# Mutating a nanobody against a DUF1080 domain-containing protein

The target is a DUF1080 domain-containing protein from a Bacteroidota bacterium.

Target sequence: MFSRKLKTLKYLYIAVAALLLACASEEQPVEITLFNGEDLSGWHLYNEEKTPSIWSVEDGLLTCDPSNDGAFGDLVTDLTYEGDYIFQCSWRVDSAGNSGIFFHVLETQSLAAPWMSGVEYQILDHSDTTNHNYGDPTRMSGALYGFQELPDSLIYHQGDWNRTEVHMKGGVITYFLNGVQTAQMDLNGEPWKAAVAASRFQEYDAFGKPRNGRIGLQAWKGRVQFKDITLRR

Starting nanobody, numbered sequentially along the chain: DVQLVESGGGVVQPGGSLRLSCVASGYTGIFDEMGWYRQAPGKEREKVAHILIGGKAGYADSAKGRFTISRDESKNTVYLQMNSLRPEDTAAYYCRAQDFDDDLSYWGQGTLVTVSS

Co-folded model of the target and the binder:
């Protein structure tokens, strides 16, 4: 009587389990809210423990005001991110404001700031004609700071909200400002390595290398605000 | 002309302390970055510490916890407080200052630090 059928039932159980695992493996696209609109949970000052700083939440907006009494510094995510993603945020910069968004940030005590390891999406007040970056198409808002000329078709909202989107895919970083592509670079490619070697960033061995890194927001000059900060995988 | 002049070097015993100073002259702004480098005999020059405008600092692993960089922007001066000195800290110490706007870098002539019993 069916002793050979016991092995058939065992294979049926394995096949059913495999089908259930295949069904359970279907996942929704993941969107991560990086800023909760209430406090600085998920963020800290670069190379600092969590401490009162020039960063705060004002009316649901992530606000950097260098005139505040708190500790000065760049803000970085508590978590690191690796592989492909789409980063998005909206920002508004006050008069004479200067800021940026960093990707692939290495947090280490030998580097004073995120810009020494991470590539920068530039944020600048375009009405400040006295800033040394003004008029340099590689150093205005949306630029891969210091490396690529912005397009002539740039859309910039002076004194109002601007929308940033950054795509990381297979080591290629692509910048958008208000829906217009502003930069694209293969961070593993020889053209990039040559550009870094010819720049003032050459002395920073960690600079511009894809990694499991933090995302950073620059504190520099003037008041800047961010909202709707998300990361989609 | 921009000139950087280091001072405060000397001979100390292991475990001792020194404070280096570097005064910049001939510069009318605030440097974006100032730093201390050192070169021991037969070795390449290495960064020890650096400090940005606004006061954020970075330290080489060999200096972390023992050395403190600071600056006085009103005097165009950068300092390196060196505590718990070791024989391997023996080197010529050089000040560096950078102006990111003009992509310029300035160096001092160095001050000698000797740590020996």
């Amino acid at each position: 009587m069916f002793s050979r059928k016991l092995k058939t039932l065992k294979y049926l159980y394995i096949a059913v389990a495999a089908l259930l695992l295949a069904c359970a493996s279907e996942e929704q696209p993941v969107e991560i809210t990086l800023f909760n609109g209430e406090d600085l949970s998920g963020w800290h000052l670069y190379n600092e423990e969590k401490t009162p700083s020039i960063w705060s939440v004002e009316d649901g907006l992530l606000t950097c005001d260098p005139s505040n009494d708190g500790a000065f510094g760049d803000l970085v995510t508590d978590l690191t991110y690796e592989g492909d993603y789409i980063f998005q945020c909206s920002w508004r910069v006050d008069s004479a404001g200067n800021s940026g968004i960093f990707f692939h940030v290495l947090e280490t005590q030998s580097l004073a700031a995120p810009w020494m390891s991470g590539v920068e999406y530039q944020i600048l007040d375009h009405s400040d004609t006295t800033n040394h970056n003004y008029g340099d198409p590689t150093r205005m808002s949306g630029a891969l700071y210091g490396f690529q000329e912005l397009p002539d078709s740039l859309i910039y909202h002076q004194g109002d909200w601007n929308r940033t989107e950054v795509h990381m895919k297979g080591g290629v970083i692509t910048y958008f400002l208000n829906g217009v592509q502003t930069a694209q670079m293969d961070l593993n490619g020889e053209p990039w390595k040559a550009a870094v070697a010819a720049s003032r960033f050459q002395e920073y061995d960690a600079f511009g290398k894809p990694r499991n890194g933090r995302i950073g927001l620059q504190a520099w000059k003037g008041r800047v605000q961010f909202k709707d900060i998300t990361l989609r995988r | 002309d921009v000139q950087l002049v280091e001072s405060g070097g000397g001979v100390v015993q292991p475990g001792g302390s020194l404070r280096l100073s570097c005064v910049a002259s001939g510069y009318t702004g605030i440097f974006d970055e100032m730093g201390w480098y050192r070169q021991a005999p037969g070795k390449e020059r290495e960064k020890v510490a650096h400090i940005l405008i606004g006061g954020k600092a970075g330290y080489a692993d060999s200096a972390k916890g023992r050395f403190t960089i600071s600056r006085d922007e009103s005097k165009n001066t950068v300092y390196l407080q060196m505590n718990s000195l070791r024989p391997e800290d023996t080197a010529a110490y050089y000040c560096r200052a950078q102006d990111f706007d003009d992509d310029l870098s300035y160096w001092g002539q160095g001050t000698l630090v000797t740590v020996s019993s």

Every structure and binding outcome here is computed rather than measured.

## Trial 1: leucine in place of Tyr59

How does the nanobody fare with a smaller side chain at this CDR2 position?

Result: The mutation is predicted to be beneficial. Like tyrosine, leucine makes a backbone-to-backbone hydrogen bond with target Gln109. The gain may arise nearby, where binder Leu52 now packs on target Trp115 and binder Lys56 hydrogen-bonds to the backbone of target Phe72. This variant becomes the parent, the design on which further mutations are made.

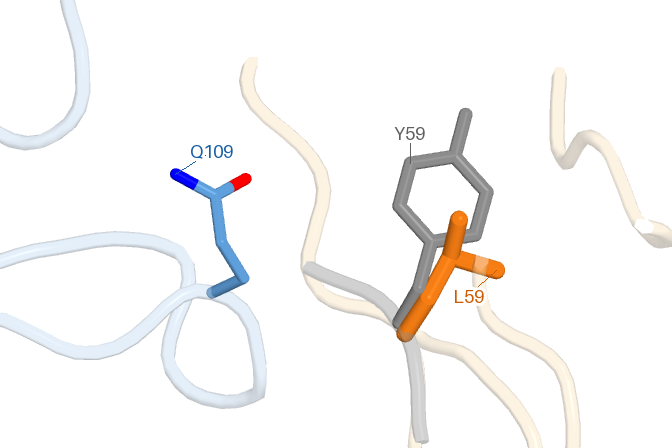
Leucine in place of Tyr59 beside Gln109, with the old side chain gray, the new one orange and target residues blue. Only one of the repeated predictions is pictured each time, with dashes for its possible hydrogen bonds; the description keeps to bonds found in a majority of the models.

## Trial 2: lysine in place of Arg96

What happens when CDR3 trades one positive side chain for another?

Result: The swap is predicted to be neutral. Lysine keeps arginine's salt bridge to target Glu203, so either long, basic side chain seems to serve. The parent stays.

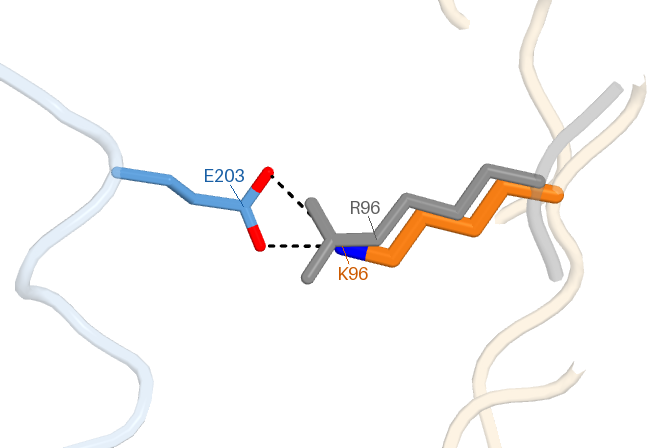
Lysine in place of Arg96, with target Glu203.

## Trial 3: tyrosine in place of Leu59, methionine in place of Gln98

What comes of pairing this CDR2 reversal with a CDR3 mutation?

Result: Together they are predicted to be tolerated, without gain. The backbone bond to target Gln109 persists. Binder Gln98 only grazes target Glu203 and Tyr204, and methionine only grazes Glu203, so little changes. Neither mutation is kept.

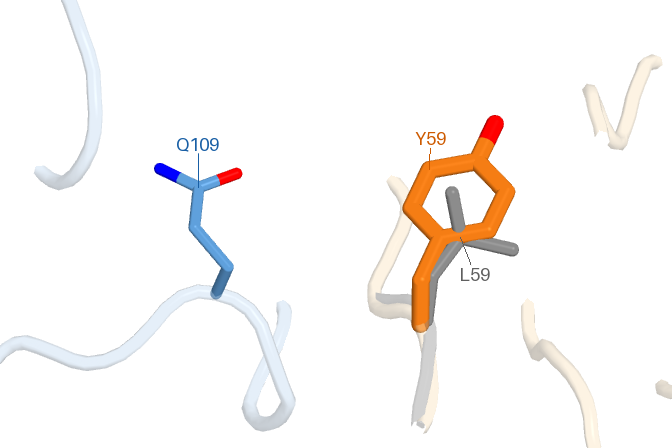
Tyrosine in place of Leu59, with target Gln109.

## Trial 4: histidine in place of Arg96

How does an imidazole ring do at this CDR3 position?

Result: Histidine is predicted to be severely damaging, and the variant cannot be placed reliably on the target. Shorter and mostly uncharged, the ring is probably a poor fit where arginine reaches target Glu203. Arg96 remains.

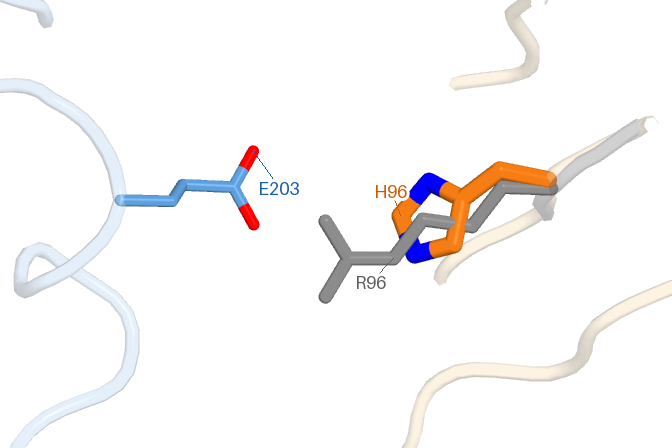
Histidine in place of Arg96, laid onto the parent's pose beside target Glu203.

## Trial 5: methionine in place of Lys56

What if this CDR2 residue keeps its length but loses its charge?

Result: The predicted effect is neutral. Lysine's salt bridge to target Glu48 and hydrogen bond to the Phe72 backbone give way to methionine packing on target Phe72 and Gly73. Binder Leu52 also loses touch with target Trp115. The new packing may offset these losses, and the parent is unchanged.

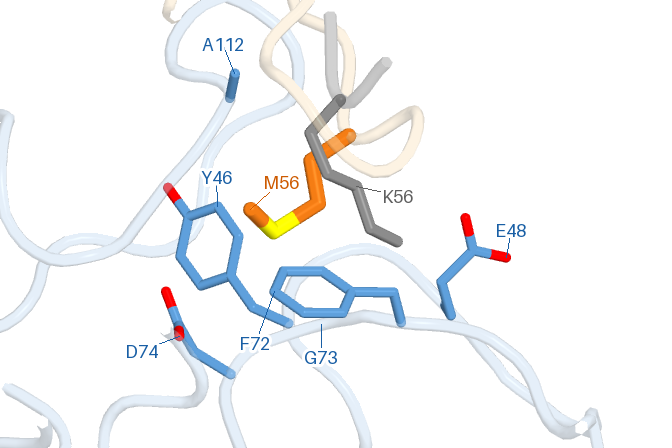
Methionine in place of Lys56, with target residues including Glu48, Phe72 and Gly73.

## Trial 6: alanine in place of Leu52, serine in place of Asp101

What does shortening one side chain each in CDR2 and CDR3 do?

Result: The pair is predicted to be strongly deleterious, leaving no dependable binding mode. In the parent, Leu52 packs on target Ala112, Trp115 and Met116, while Asp101 packs against and hydrogen-bonds to target His132. Alanine would cover less of that hydrophobic patch, but this trial cannot separate the mutations. Both are dropped.

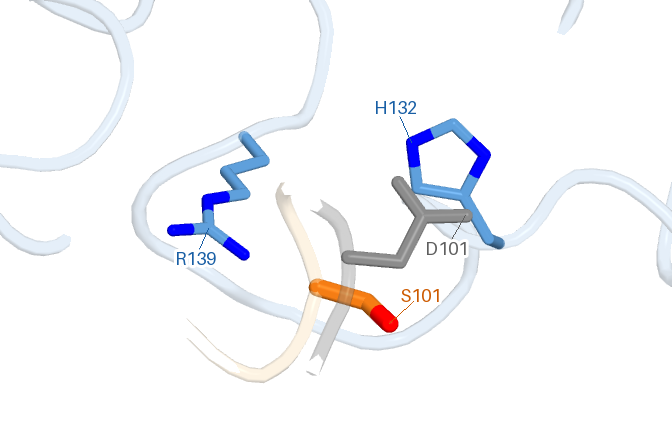
Serine in place of Asp101, with target His132 and Arg139.

## Trial 7: tryptophan in place of Gly58, lysine in place of Gln98, tryptophan in place of Phe100

How does the binder take two large rings and a positive charge across CDR2 and CDR3?

Result: The combination is predicted to be tolerated, but no better than the parent. Trp58 packs on target Gln109 and Ser110, which glycine only brushed. Lys98 forms a salt bridge with target Glu203 and a hydrogen bond with Tyr204. Trp100 spreads over target Ala112, Ala113, Trp115, Met116 and Trp220, whereas phenylalanine lay on Trp115 and Arg200.

The binder also shifts. Its Glu33 moves away from the like-charged target Glu203 but loses a hydrogen bond to target Tyr204, and its framework Lys47 loses a salt bridge to Glu203. Gains and losses apparently cancel, so nothing is carried forward.

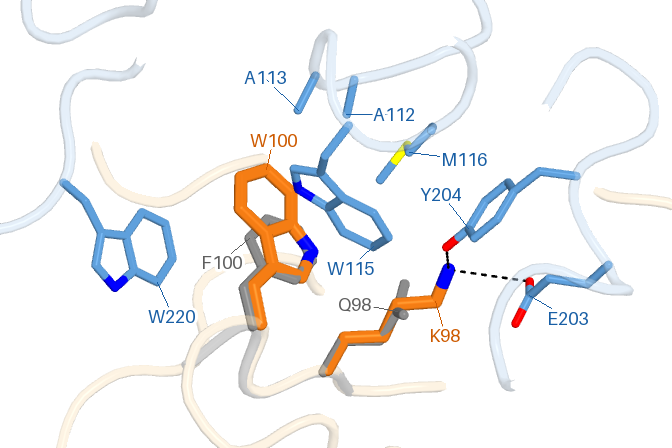
Tryptophan in place of Phe100 and lysine in place of Gln98, with the old binder laid onto the new pose near target Trp115, Met116, Glu203 and Tyr204.

## Trial 8: arginine in place of Gly54, tyrosine in place of Leu59

What follows from these two CDR2 mutations?

Result: They are predicted to be advantageous. Gly54 has no lasting contact, whereas arginine packs on target Phe72, an aromatic surface that can suit its long, flat-tipped side chain. Tyr59 keeps the backbone bond to target Gln109. This new parent differs from the starting nanobody only by Arg54, which points to arginine as the source of the gain.

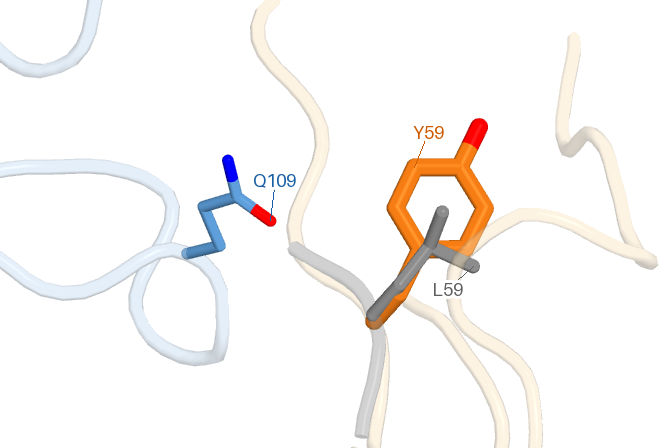
Tyrosine in place of Leu59, shown with target Gln109.

## Trial 9: tryptophan in place of Glu33, phenylalanine in place of Asp101

How do aromatic rings compare with acids in CDR1 and CDR3?

Result: This pair is predicted to be damaging. Trp33 removes the like-charge pairing with target Glu203, but gives up the hydrogen bond to Tyr204 and makes only faint contact with it and Met116. Phe101 packs on target His132 without aspartate's hydrogen bond. Either ring may fit poorly, and the parent stands.

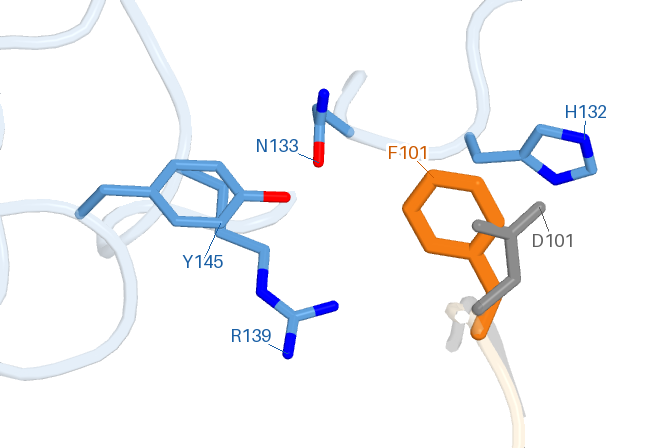
Phenylalanine in place of Asp101, with target His132, Asn133, Arg139 and Tyr145.

## Trial 10: glycine in place of Lys56

What happens when this CDR2 side chain is removed altogether?

Result: The removal is predicted to be highly deleterious. In this parent, lysine forms a salt bridge with target Glu48 and a hydrogen bond with the Tyr46 backbone, whereas glycine merely skims target Ala112. Since methionine is tolerated, reach probably matters more than charge, though glycine may also loosen the loop. Lys56 stays.

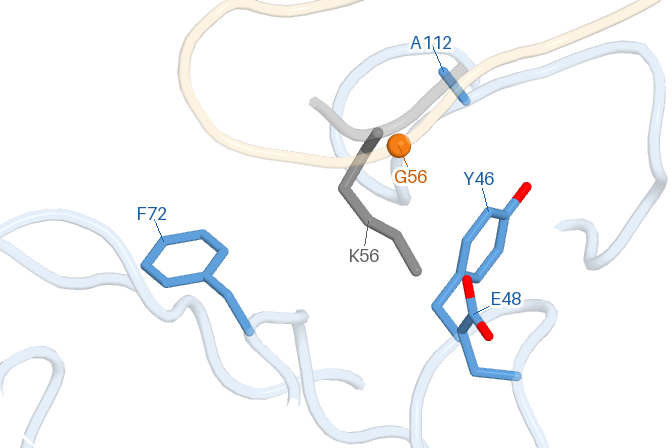
Glycine in place of Lys56, with target Tyr46, Glu48, Phe72 and Ala112.

## Trial 11: serine in place of Asp101

What does this CDR3 mutation do on its own?

Result: Serine is predicted to be neutral and is not adopted here. It still packs on target His132, so the lost hydrogen bond looks dispensable. Although the parent has since changed, this suggests that Ala52 drove the damage in trial 6.

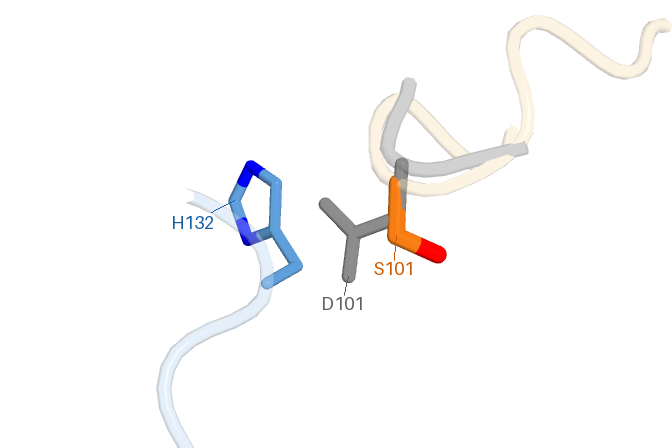
Serine in place of Asp101, beside target His132.

## Trial 12: phenylalanine in place of Arg54, glutamine in place of Phe100, glutamine in place of Asp101

What if CDR2 gains a ring while CDR3 takes two amides?

Result: The set is predicted to be deleterious. Phe54 packs on target Phe72 and Trp220, and Gln101 hydrogen-bonds to the target's His132 backbone. Gln100 leaves target Trp115, keeps Arg200 and makes hydrogen bonds to His132, Tyr145 and Arg139. Binder His50 stops packing on target Ala112. The added polar contacts may not repay the lost hydrophobic ones, though no single mutation can be blamed. All are discarded.

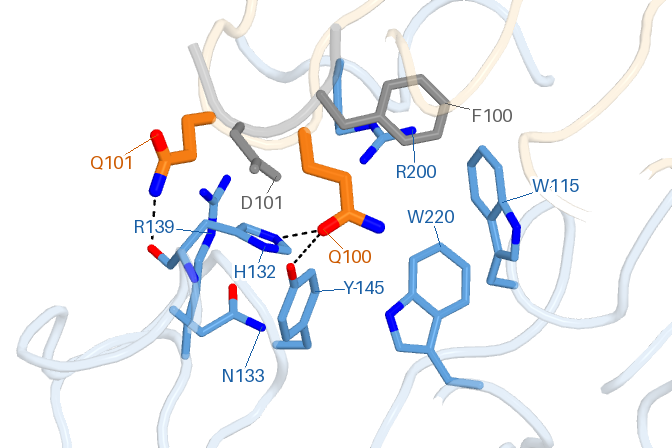
Glutamines in place of Phe100 and Asp101, with target residues including Trp115, His132, Tyr145 and Arg200.

## Trial 13: histidine in place of Asp101

How does a polar ring fare at this CDR3 position?

Result: A large, damaging effect is predicted, and the complex has no trustworthy arrangement. Aspartate and serine both fit beside target His132, while variants carrying phenylalanine, glutamine or histidine all do worse. The position may favor small side chains. The parent is retained.

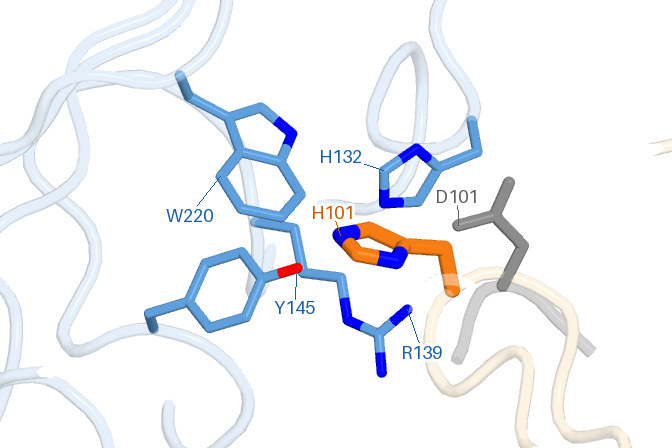
Histidine in place of Asp101, laid onto the parent's pose with target His132, Arg139, Tyr145 and Trp220.

## Trial 14: methionine in place of Glu33, serine in place of Asp101, glycine in place of Asp102

What is the effect of removing three acids from CDR1 and CDR3?

Result: The three together are predicted to be beneficial and form the new parent. Met33 packs on target Met116, giving up the hydrogen bond to Tyr204 but ending the likely repulsion from Glu203. Ser101 packs on target His132, and position 102 has no persistent contact before or after. Serine alone is neutral, so Met33 is a plausible contributor, but its share cannot be separated from that of Gly102.

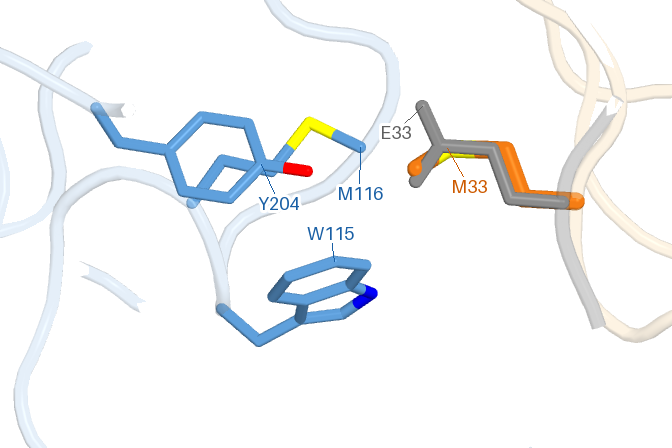
Methionine in place of Glu33, with target Trp115, Met116 and Tyr204.

## Trial 15: methionine in place of Arg54, tyrosine in place of Arg96

How does the binder respond to replacing arginines in both CDR2 and CDR3?

Result: The outcome is predicted to be severely deleterious, with no reliable placement on the target. The parent's Arg54 packs on target Phe72 and hydrogen-bonds to the Trp220 backbone, while Arg96 pairs with target Glu203. Methionine cannot donate that bond and tyrosine cannot form that salt bridge. Either may contribute, and both arginines stay.

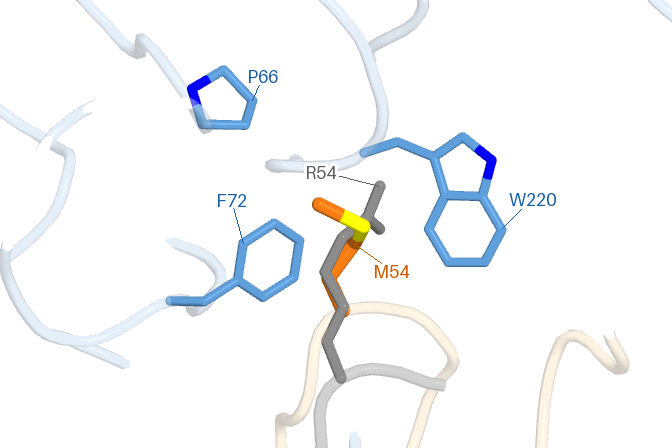
Methionine in place of Arg54, with target Pro66, Phe72 and Trp220.

## Trial 16: glutamate in place of Leu52, leucine in place of Arg54, arginine in place of Tyr59

What does rearranging the charges along CDR2 do?

Result: These mutations are predicted to be very damaging, and the model settles on no clear complex. Glutamate would put a charge where leucine packs on target Ala112, and Leu54 cannot supply arginine's bond to target Trp220. Position 59 binds target Gln109 through its backbone, so its role is harder to judge. None is kept.

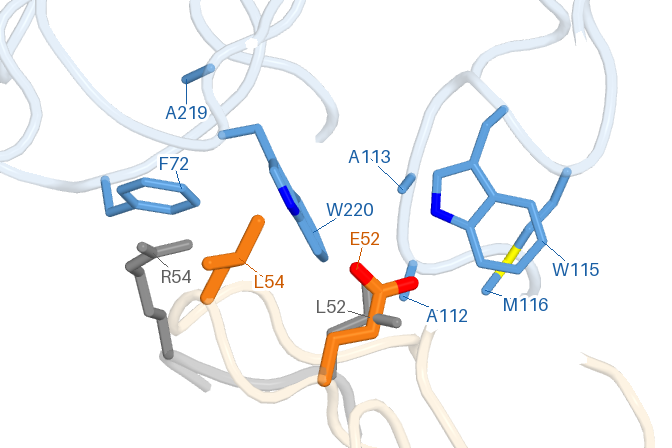
Glutamate in place of Leu52 and leucine in place of Arg54, laid onto the parent's pose near target Phe72, Ala112 and Trp220.

## Trial 17: threonine in place of Ile53, phenylalanine in place of Tyr59, isoleucine in place of Arg96

How do two CDR2 mutations combine with a branched, nonpolar residue in CDR3?

Result: Overall they are predicted to be neutral. Thr53 loses isoleucine's packing on target Trp220, Phe59 keeps the backbone bond to target Gln109, and Ile96 packs on target Glu203 without a salt bridge. Binder Tyr37 and Gln98 gain hydrogen bonds to the backbones of target Glu203 and Arg200, respectively, while binder Lys56 switches its bond from target Tyr46 to Phe72. These may compensate, making the salt bridge replaceable in this setting. The parent stays.

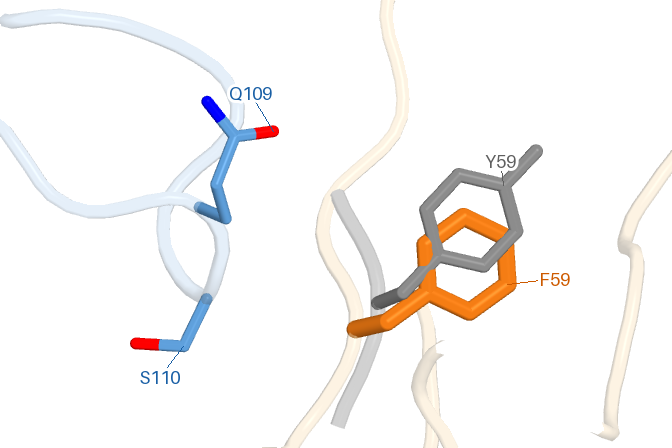
Phenylalanine in place of Tyr59, with target Gln109 and Ser110.

## The resulting design

The best design is the one from trial 14, with Met33, Arg54, Ser101 and Gly102. It is predicted to bind far better than the starting nanobody, and its interface is modelled with confidence.

Final sequence: DVQLVESGGGVVQPGGSLRLSCVASGYTGIFDMMGWYRQAPGKEREKVAHILIRGKAGYADSAKGRFTISRDESKNTVYLQMNSLRPEDTAAYYCRAQDFSGDLSYWGQGTLVTVSS

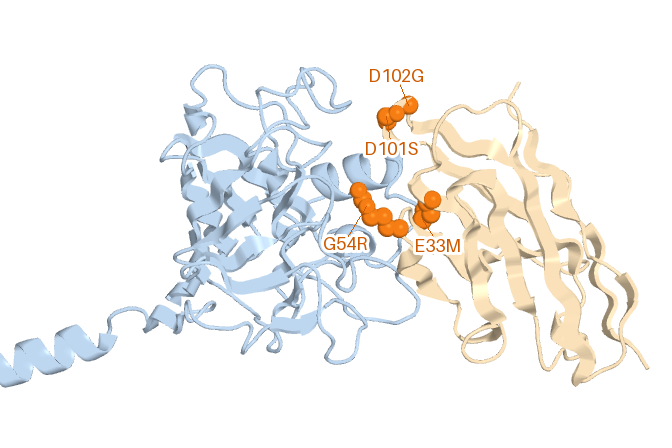
The whole final complex, with the target pale blue, the binder pale orange and side chains that differ from the start as orange spheres.

## What this target wants from a binder

The predictions favor covering the target's Ala112, Trp115 and Met116 with the binder's Met33, His50, Leu52 and Phe100. They favor arginine at binder position 54, against target Phe72 and Trp220, and a long side chain at 56, either lysine or methionine. Binder position 59 holds target Gln109 through its backbone and accepts tyrosine, leucine or phenylalanine.

Opposite target Glu203, arginine or lysine suits binder position 96, with isoleucine tolerated in one combination. Beside target His132, position 101 does best with small aspartate or serine.

The predictions argue against glycine at binder position 56 and histidine at 96 or 101. On weaker evidence from combined mutations, they also disfavor shrinking or charging Leu52, placing other rings at 96 or 101, and leaving an acid at 33 near target Glu203.